The target was a Fis family transcriptional regulator from an unclassified Chloroflexota bacterium, or possibly one domain of it. The site was a largely helical surface of aliphatic side chains, tyrosines and several polar or charged residues.

Target sequence: MASQYGYPRSFAAARHEDTVDLTRLFEQASQGDHEAFGMLVGEHLARLDTAARLILRDPELARDAVQEATLRAWKNLRGLRDPDRLGAWLHRLTVNACLDIARKRRGRTFEVELTPFHDAPVSDPTSRVADTLYVERMLAAVDPAQRAVVVLHYYLDLTLPETAATLGIPVGTAKSRLNRALAAMRISVADENELPVPATATERFA

Starting binder, a 114-residue nanobody: QVQLVESGGGLVQAEGSLRLSCLVSGDISRALGIGWYRQAPGKQREFVARINLFGTINYADSVRGRFTISKDNSKKTLYLQMGSLQPEDTAVYYCRLFNFRAYWGQGTQVTVSS

The predicted pose of the binder on its target:
Amino acid sequence: MASQYGYPRSFAAARHEDTVDLTRLFEQASQGDHEAFGMLVGEHLARLDTAARLILRDPELARDAVQEATLRAWKNLRGLRDPDRLGAWLHRLTVNACLDIARKRRGRTFEVELTPFHDAPVSDPTSRVADTLYVERMLAAVDPAQRAVVVLHYYLDLTLPETAATLGIPVGTAKSRLNRALAAMRISVADENELPVPATATERFA
Amino acid sequence: QVQLVESGGGLVQAEGSLRLSCLVSGDISRALGIGWYRQAPGKQREFVARINLFGTINYADSVRGRFTISKDNSKKTLYLQMGSLQPEDTAVYYCRLFNFRAYWGQGTQVTVSS
Repeated sequence: MASQYGYPRSFAAARHEDTVDLTRLFEQASQGDHEAFGMLVGEHLARLDTAARLILRDPELARDAVQEATLRAWKNLRGLRDPDRLGAWLHRLTVNACLDIARKRRGRTFEVELTPFHDAPVSDPTSRVADTLYVERMLAAVDPAQRAVVVLHYYLDLTLPETAATLGIPVGTAKSRLNRALAAMRISVADENELPVPATATERFA
Repeated sequence: QVQLVESGGGLVQAEGSLRLSCLVSGDISRALGIGWYRQAPGKQREFVARINLFGTINYADSVRGRFTISKDNSKKTLYLQMGSLQPEDTAVYYCRLFNFRAYWGQGTQVTVSS
């Protein structure tokens, strides 16, 4: 920590004794240390939430999925043999929680608010509106299982074998599901490939 | 962690041409959108051109017919060929890649003198 000597404050908030020992945090969390667990999971939460929002297209359900995944992670952390696989494991728990929620809702849901991205953190607000409409149309064209494959492959940058492993499905199934999803997404934006430039876009750049 | 580096900007006279390049550190064949934006002095950043995942190309109305976007996946490079340049095209031009998260380059200055 070096905030007093002119180093950027962004490094000064390494909330621990200026070191992060993932093996030690992992052992402490496995023994019931809530703060060690929060630190292990905390740096993943934003990505888990974004993935859940993309799969479920509902910010409240996404929050529920992430909460369920973190609860499962807390209960089962000792079963994780390799701490270096923590990120992949958390994504697997989160995606599985998303798919569980989606199956429970399959009975009666045709009236869903479909604007999850304008509530989500974005790194570039000046492009958010156009990207939200484009992505929303594509994701609306496919079901949650297909969205999970798309999100793991494109958002989380997993290869198809890694995506398949995360979902617990054969690689051939992941590949065929992705191809079917892409075909549906392509059709969904065919007549609207030219997303409108927002009416205030030029004024926002002034 | 994707990095984008623009080049090819400069000073050019009206009706002239420039070609911008953007070198990307990652695989651009999988981008949901990859394209160009620009920001003139005192104005907000505006869309110029984009190629989506399916190969569809979109242009802002102000540049349609004068600018051509293209990419070379093997070289991980995005291009913008700008023709019939006018003083109002003066701006910093930014390369952008979108995969549910936006990545931006540092920008390259284009100045069109009359």

All structures and binding changes were computational predictions rather than measurements. Residues were numbered sequentially along each chain, not by an antibody scheme.

In the starting design, Arg30 of CDR1 lay against target His153 and Tyr154. CDR2 reached target Tyr134, Tyr154 and the stretch from Met185 to Asn193, while CDR3 met target Asp131 and a hydrophobic patch around Val135.

## Trial 1: Phe100Tyr

Relative to the starting design, Phe100Tyr lowered predicted affinity. Phe100 in CDR3 had nestled among target Leu54, Val135, Val150, Tyr154 and Tyr155, whereas the variant could not be placed reliably. The added hydroxyl was probably costly to bury in this nonpolar pocket.

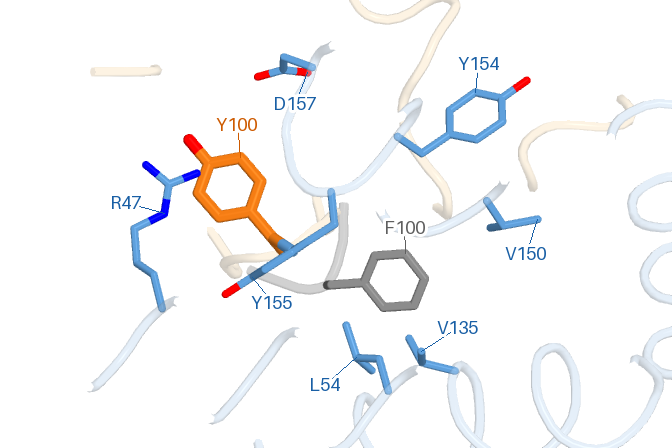
Phe100Tyr, with the old side chain gray, the new one orange, and target residues including Leu54 and Tyr154 blue. Each close-up shows one of several predicted models, with close polar atoms joined by dashes; some don't hold up in repeat predictions, and the text doesn't count them.

## Trial 2: Phe98Leu

As modeled, Phe98Leu in CDR3 appeared to leave binding about the same. Leucine kept the ring's contact with target Asp131 but not Val135, and the pose shifted, costing binder Thr56 its packing against target Asn193. An aromatic ring seemed dispensable here, but the mutation was not retained.

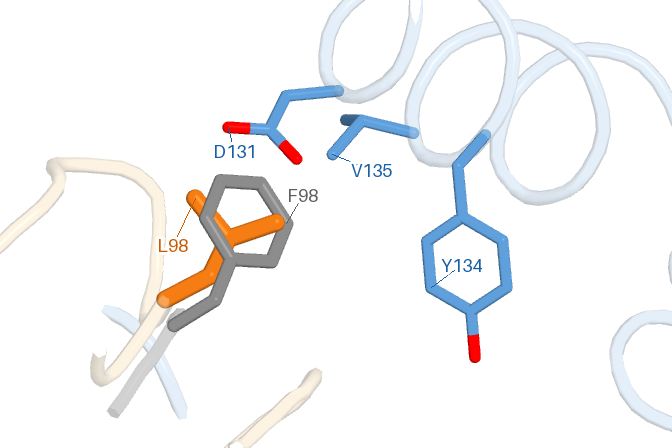
Phe98Leu beside target Asp131, Tyr134 and Val135.

## Trial 3: Arg96Lys and Phe100Leu

With Arg96Lys and Phe100Leu installed, the nanobody was predicted to be a roughly equivalent binder. Lys96 preserved the salt bridge to target Asp131 but lost the hydrogen bond to Ser127. Binder Leu100 occupied the same pocket, exchanging target Val150 for Val151.

In the shifted pose, binder Leu53 reached target Leu182, while binder Arg30 and Asn52 lost packing against target His153 and Tyr134, respectively. Conserving charge and hydrophobicity may have limited the effect. Neither mutation was kept.

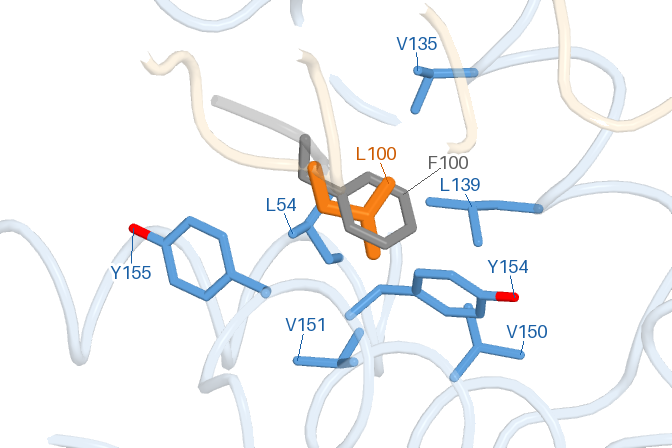
Phe100Leu among target Leu54, Val135, Val151, Tyr154 and Tyr155.

## Trial 4: Leu32His

Leu32His was a setback for predicted binding. Leu32 in CDR1 had only grazed target Tyr134, yet histidine left the binder without a dependable pose. That slight contact did not explain the loss, although a polar ring may have suited the nearby hydrophobic surface poorly.

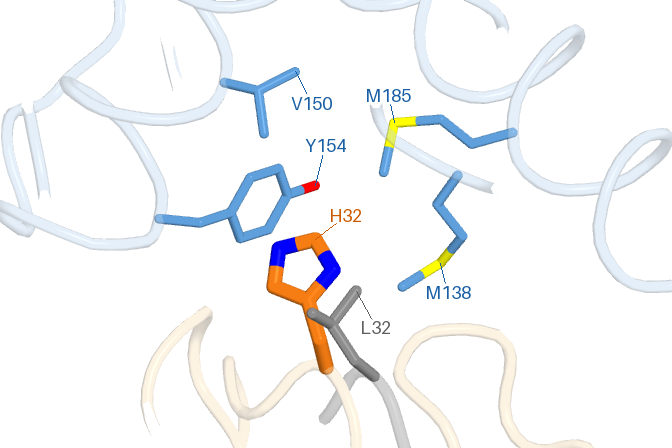
Leu32His near target Met138, Val150, Tyr154 and Met185.

## Trial 5: Leu32Gly

When introduced into the starting design, Leu32Gly impaired modeled binding. The side chain that had brushed target Tyr134 was gone, and no clear arrangement emerged. Glycine may have loosened CDR1 as well as removing nonpolar bulk.

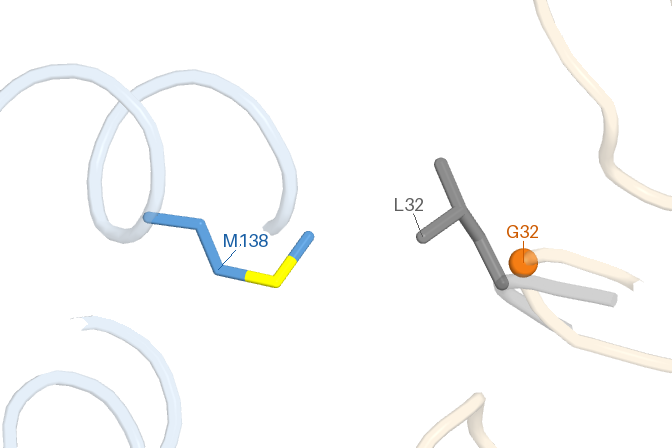
Leu32Gly laid onto the earlier pose, near target Met138.

## Trial 6: Phe54Ile and Arg101Pro

On this prediction, Phe54Ile with Arg101Pro made binding weaker. Phe54 in CDR2 had rested on target Met185, Arg186 and Val189, while binder Arg101 had no consistent partner. The variant's placement was uncertain, perhaps because isoleucine lacked the ring's flat surface or because proline distorted CDR3.

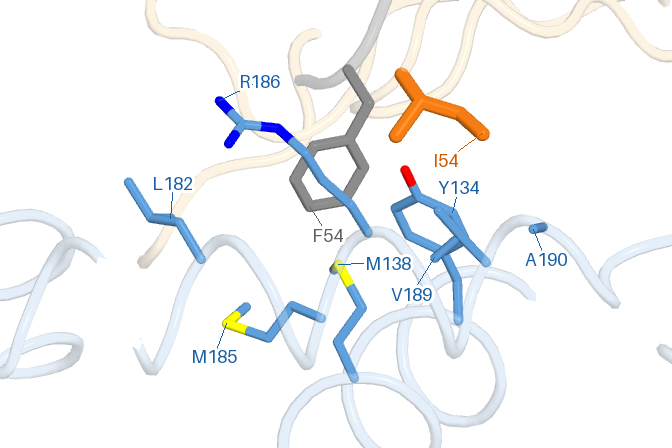
Phe54Ile near target Met185, Arg186 and Val189.

## Trial 7: Asn52Pro and Phe54Asn

Against the running best, Asn52Pro with Phe54Asn reduced computed affinity, and the complex was poorly defined. Proline removed the side chain that had hydrogen-bonded to target Tyr134, and asparagine put a small polar group where a ring had covered target Met185 and Val189. Either change could have been responsible.

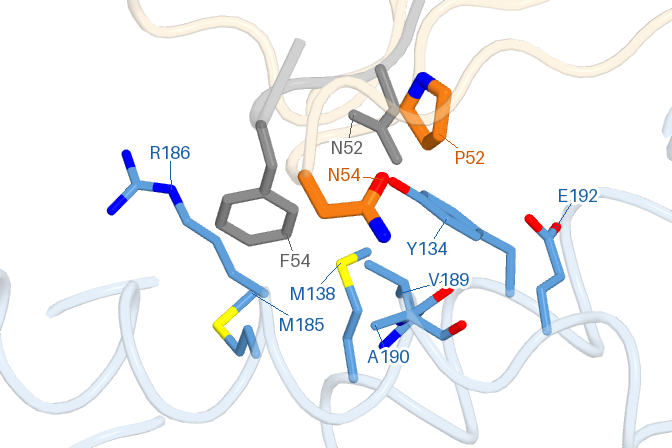
Asn52Pro and Phe54Asn near target Tyr134, Met185 and Val189.

## Trial 8: Arg30Trp and Phe100Tyr

Modeled together, Arg30Trp and Phe100Tyr appeared to impair binding. Binder Arg30 had lain along target His153 and Tyr154, but no trustworthy contacts could be assigned to the variant. Because Phe100Tyr was unfavorable alone, the effect of tryptophan remained unclear.

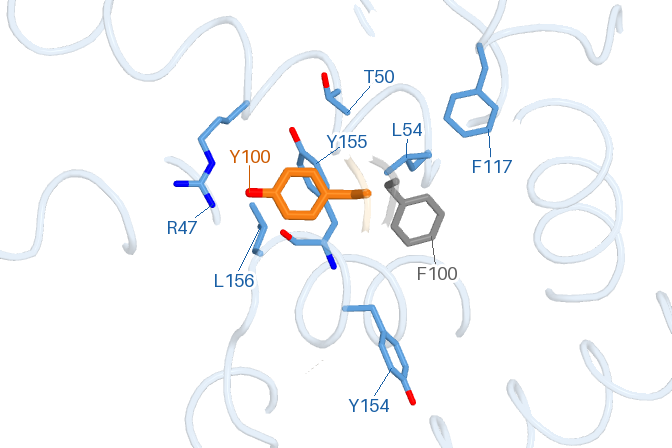
Phe100Tyr laid onto the earlier pose, near target Leu54, Tyr154 and Tyr155.

## Trial 9: Phe100Glu

Carrying Phe100Glu, the nanobody was predicted to be an inferior binder, and it found no convincing pose. The pocket around target Leu54 and Val135, which had accepted phenylalanine and leucine, probably offered little compensation for stripping water from a carboxylate.

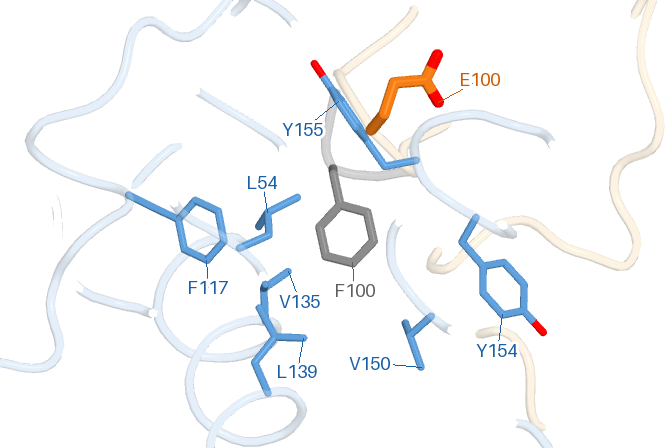
Phe100Glu laid onto the earlier pose, near target Leu54, Val135 and Val150.

## Trial 10: Arg30Asn and Phe100Pro

Arg30Asn with Phe100Pro amounted to a loss in predicted binding, with the interface left unresolved. Asparagine may have been too short to follow target His153 and Tyr154, and proline may have underfilled the hydrophobic pocket or bent CDR3. The effects could not be separated.

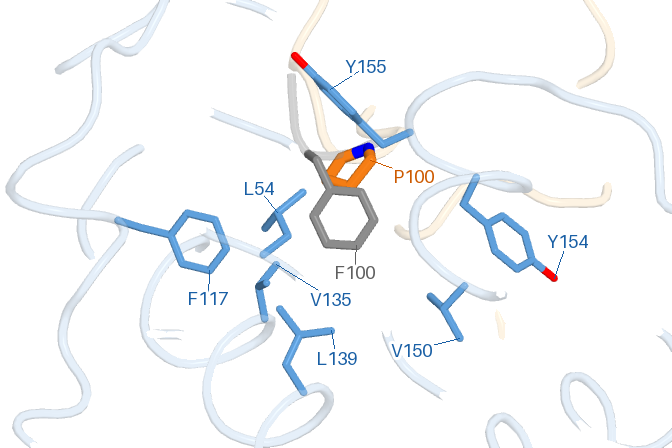
Phe100Pro laid onto the earlier pose, near target Leu54, Val135 and Tyr155.

## Trial 11: Leu32Pro

Introducing Leu32Pro weakened modeled binding. Leucine's light contact with target Tyr134 gave way to an uncertain pose. Proline, which restricts the backbone and has little reach, may have disturbed the shape of CDR1.

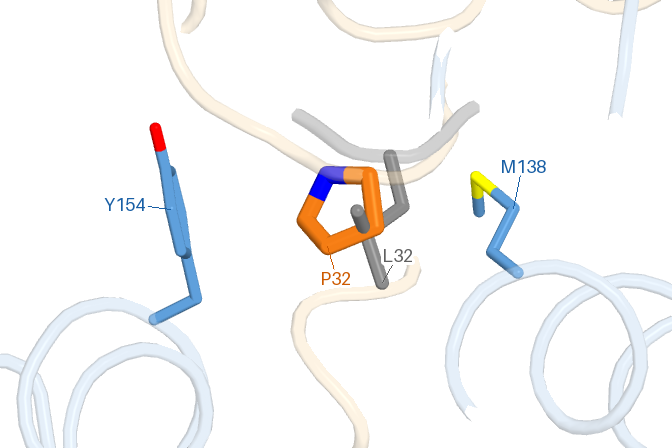
Leu32Pro near target Met138 and Tyr154.

## Trial 12: Leu32Met

Leu32Met made little difference to predicted binding. Where leucine had skimmed target Tyr134, methionine packed against target Met138, but the binder moved and its Thr56 lost packing with target Asn193. The gain and loss may have offset each other, and the starting design remained the running best.

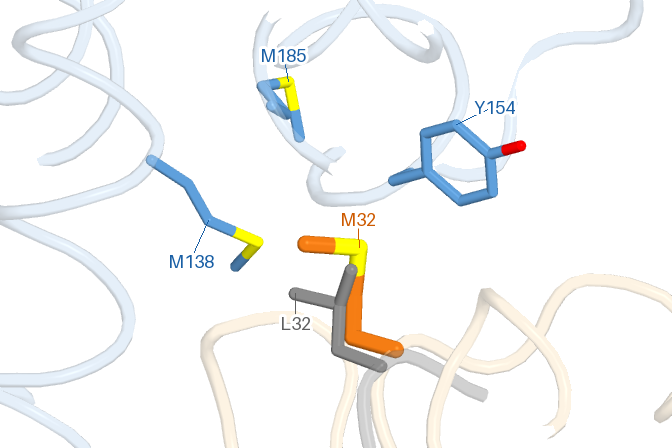
Leu32Met near target Met138, Tyr154 and Met185.

## Trial 13: Leu32Phe

With the running best as the baseline, Leu32Phe raised predicted affinity and was carried forward. A marginal contact became packing against target Val135, Met138, Tyr154 and Met185. As the pose adjusted, binder Phe98 gained target Tyr134, while binder Thr56 lost packing against target Asn193.

A large, rigid, nonpolar ring apparently filled space that leucine and methionine only partly occupied, and for which histidine was too polar and glycine and proline too small.

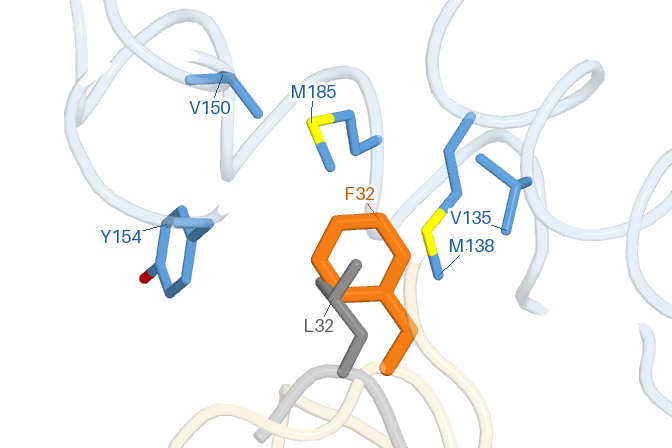
Leu32Phe among target Val135, Met138, Tyr154 and Met185.

## Trial 14: Arg96His and Phe98Leu

Modeled on the Phe32 design, Arg96His with Phe98Leu appeared to enhance binding, and both were retained. In a shifted pose, His96 hydrogen-bonded to target Asp131 in place of arginine's salt bridge and packing. Binder Leu98 lay against target Asp131 and Val135, whereas the ring had met Asp131 and Tyr134.

The smaller pair may have fitted this helix more closely. Phe98Leu had been neutral alone, but in a different background, so neither mutation could take the credit.

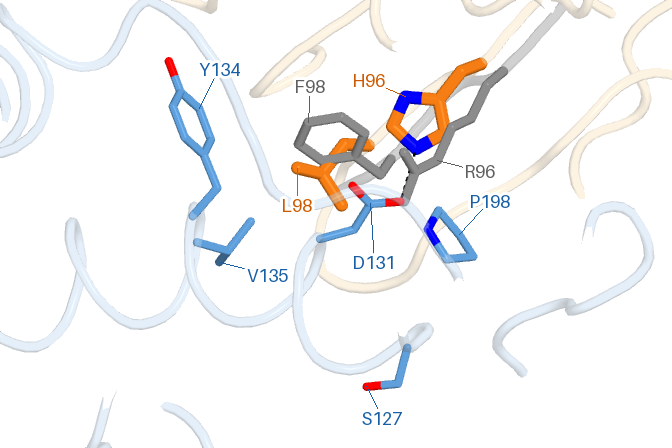
Arg96His and Phe98Leu beside target Asp131, Tyr134 and Val135.

## Trial 15: Leu98Tyr

With Leu98Tyr in place, the design was expected to bind less well than the running best. The pose changed, and tyrosine made no lasting contact to replace leucine's with target Asp131 and Val135. Since phenylalanine had been accommodated earlier, the hydroxyl or the altered neighboring residues may have mattered more than the ring itself.

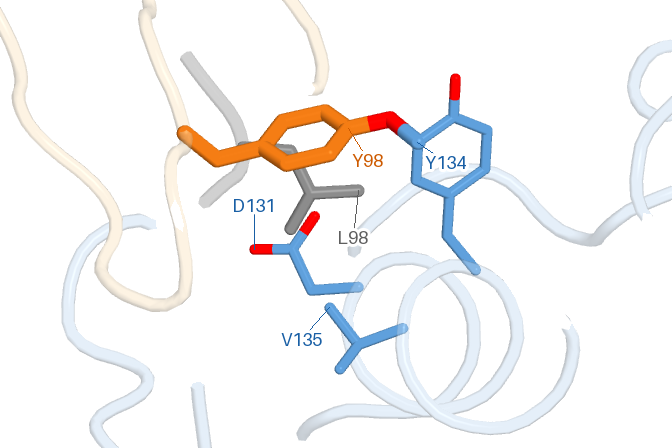
Leu98Tyr near target Asp131, Tyr134 and Val135.

## Trial 16: Phe54Leu and Leu98Phe

Phe54Leu with Leu98Phe was a large setback for predicted binding. Binder Phe54 had spanned target Met138, Leu182, Met185 and Arg186, and binder Leu98 had met target Asp131 and Val135, but the variant could not be positioned with confidence. Loss of the broad CDR2 ring was a plausible cause, although restoring Phe98 alongside His96 might also have contributed.

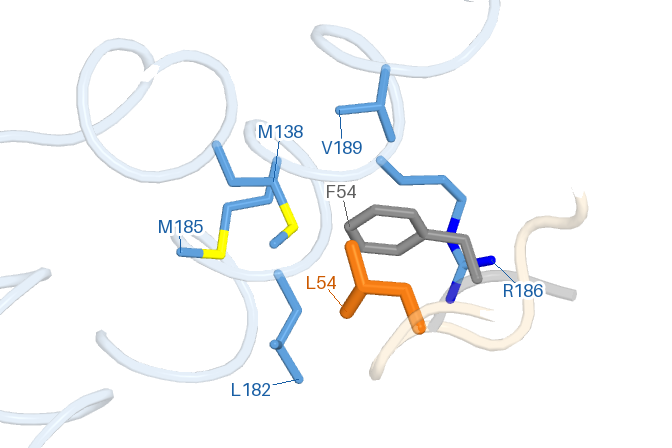
Phe54Leu near target Met138, Leu182, Met185 and Arg186.

## Trial 17: Arg30Lys and Gly33Gln

When introduced into the running best, Arg30Lys and Gly33Gln improved predicted binding, and both were kept. Lys30 preserved the salt bridge to target Asp157, the packing against His153 and Tyr154, and the hydrogen bond to the His153 backbone, though not that to its side chain. Binder Gln33 leaned on target Tyr134, where glycine had made no stable contact.

The pose shifted, bringing binder Phe100 against target Leu139 and parting binder Phe32 from target Met185. The added packing may have helped, but neither mutation was tried alone.

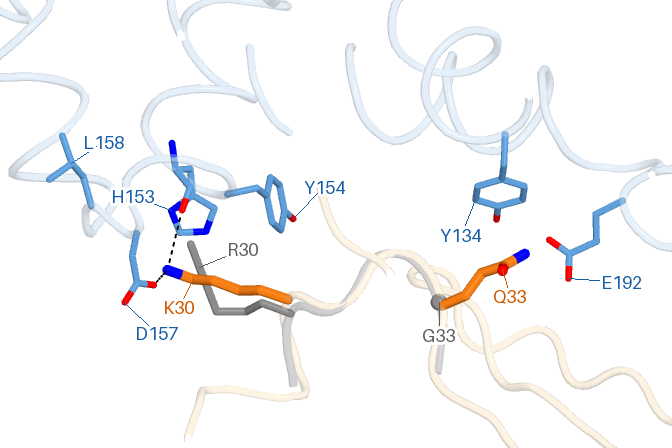
Arg30Lys and Gly33Gln with target Tyr134, His153, Tyr154 and Asp157.

## Final design and target preferences

The best design came from trial 17 and combined Arg30Lys, Leu32Phe, Gly33Gln, Arg96His and Phe98Leu. Its interface was confidently modeled, and its predicted binding was far better than at the start.

Final sequence: QVQLVESGGGLVQAEGSLRLSCLVSGDISKAFQIGWYRQAPGKQREFVARINLFGTINYADSVRGRFTISKDNSKKTLYLQMGSLQPEDTAVYYCHLLNFRAYWGQGTQVTVSS

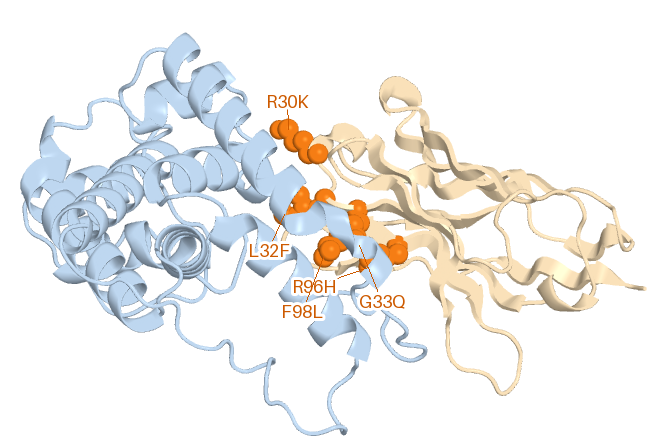
The final complex, with the target pale blue, the binder pale orange and the mutated side chains as orange spheres.

The predictions favored hydrophobic anchors at binder positions 32, 54 and 100. Phe32, against target Val135, Met138 and Tyr154, gave the only gain traced to a single mutation. Phe54 covered the target helix from Leu182 to Val189, and every variant replacing it fared worse, though each carried a second mutation. Position 100 suited phenylalanine, or leucine in one paired trial, in the pocket around target Leu54 and Tyr155.

Around these anchors, the predictions favored a long, positively charged side chain at position 30 near target Asp157, with Gln33 against target Tyr134. They also favored a hydrogen-bonding partner for target Asp131 at position 96, where a salt bridge was not required, together with a compact leucine at 98. They argued against histidine, glycine or proline at 32, tyrosine at 98, and tyrosine or glutamate at 100.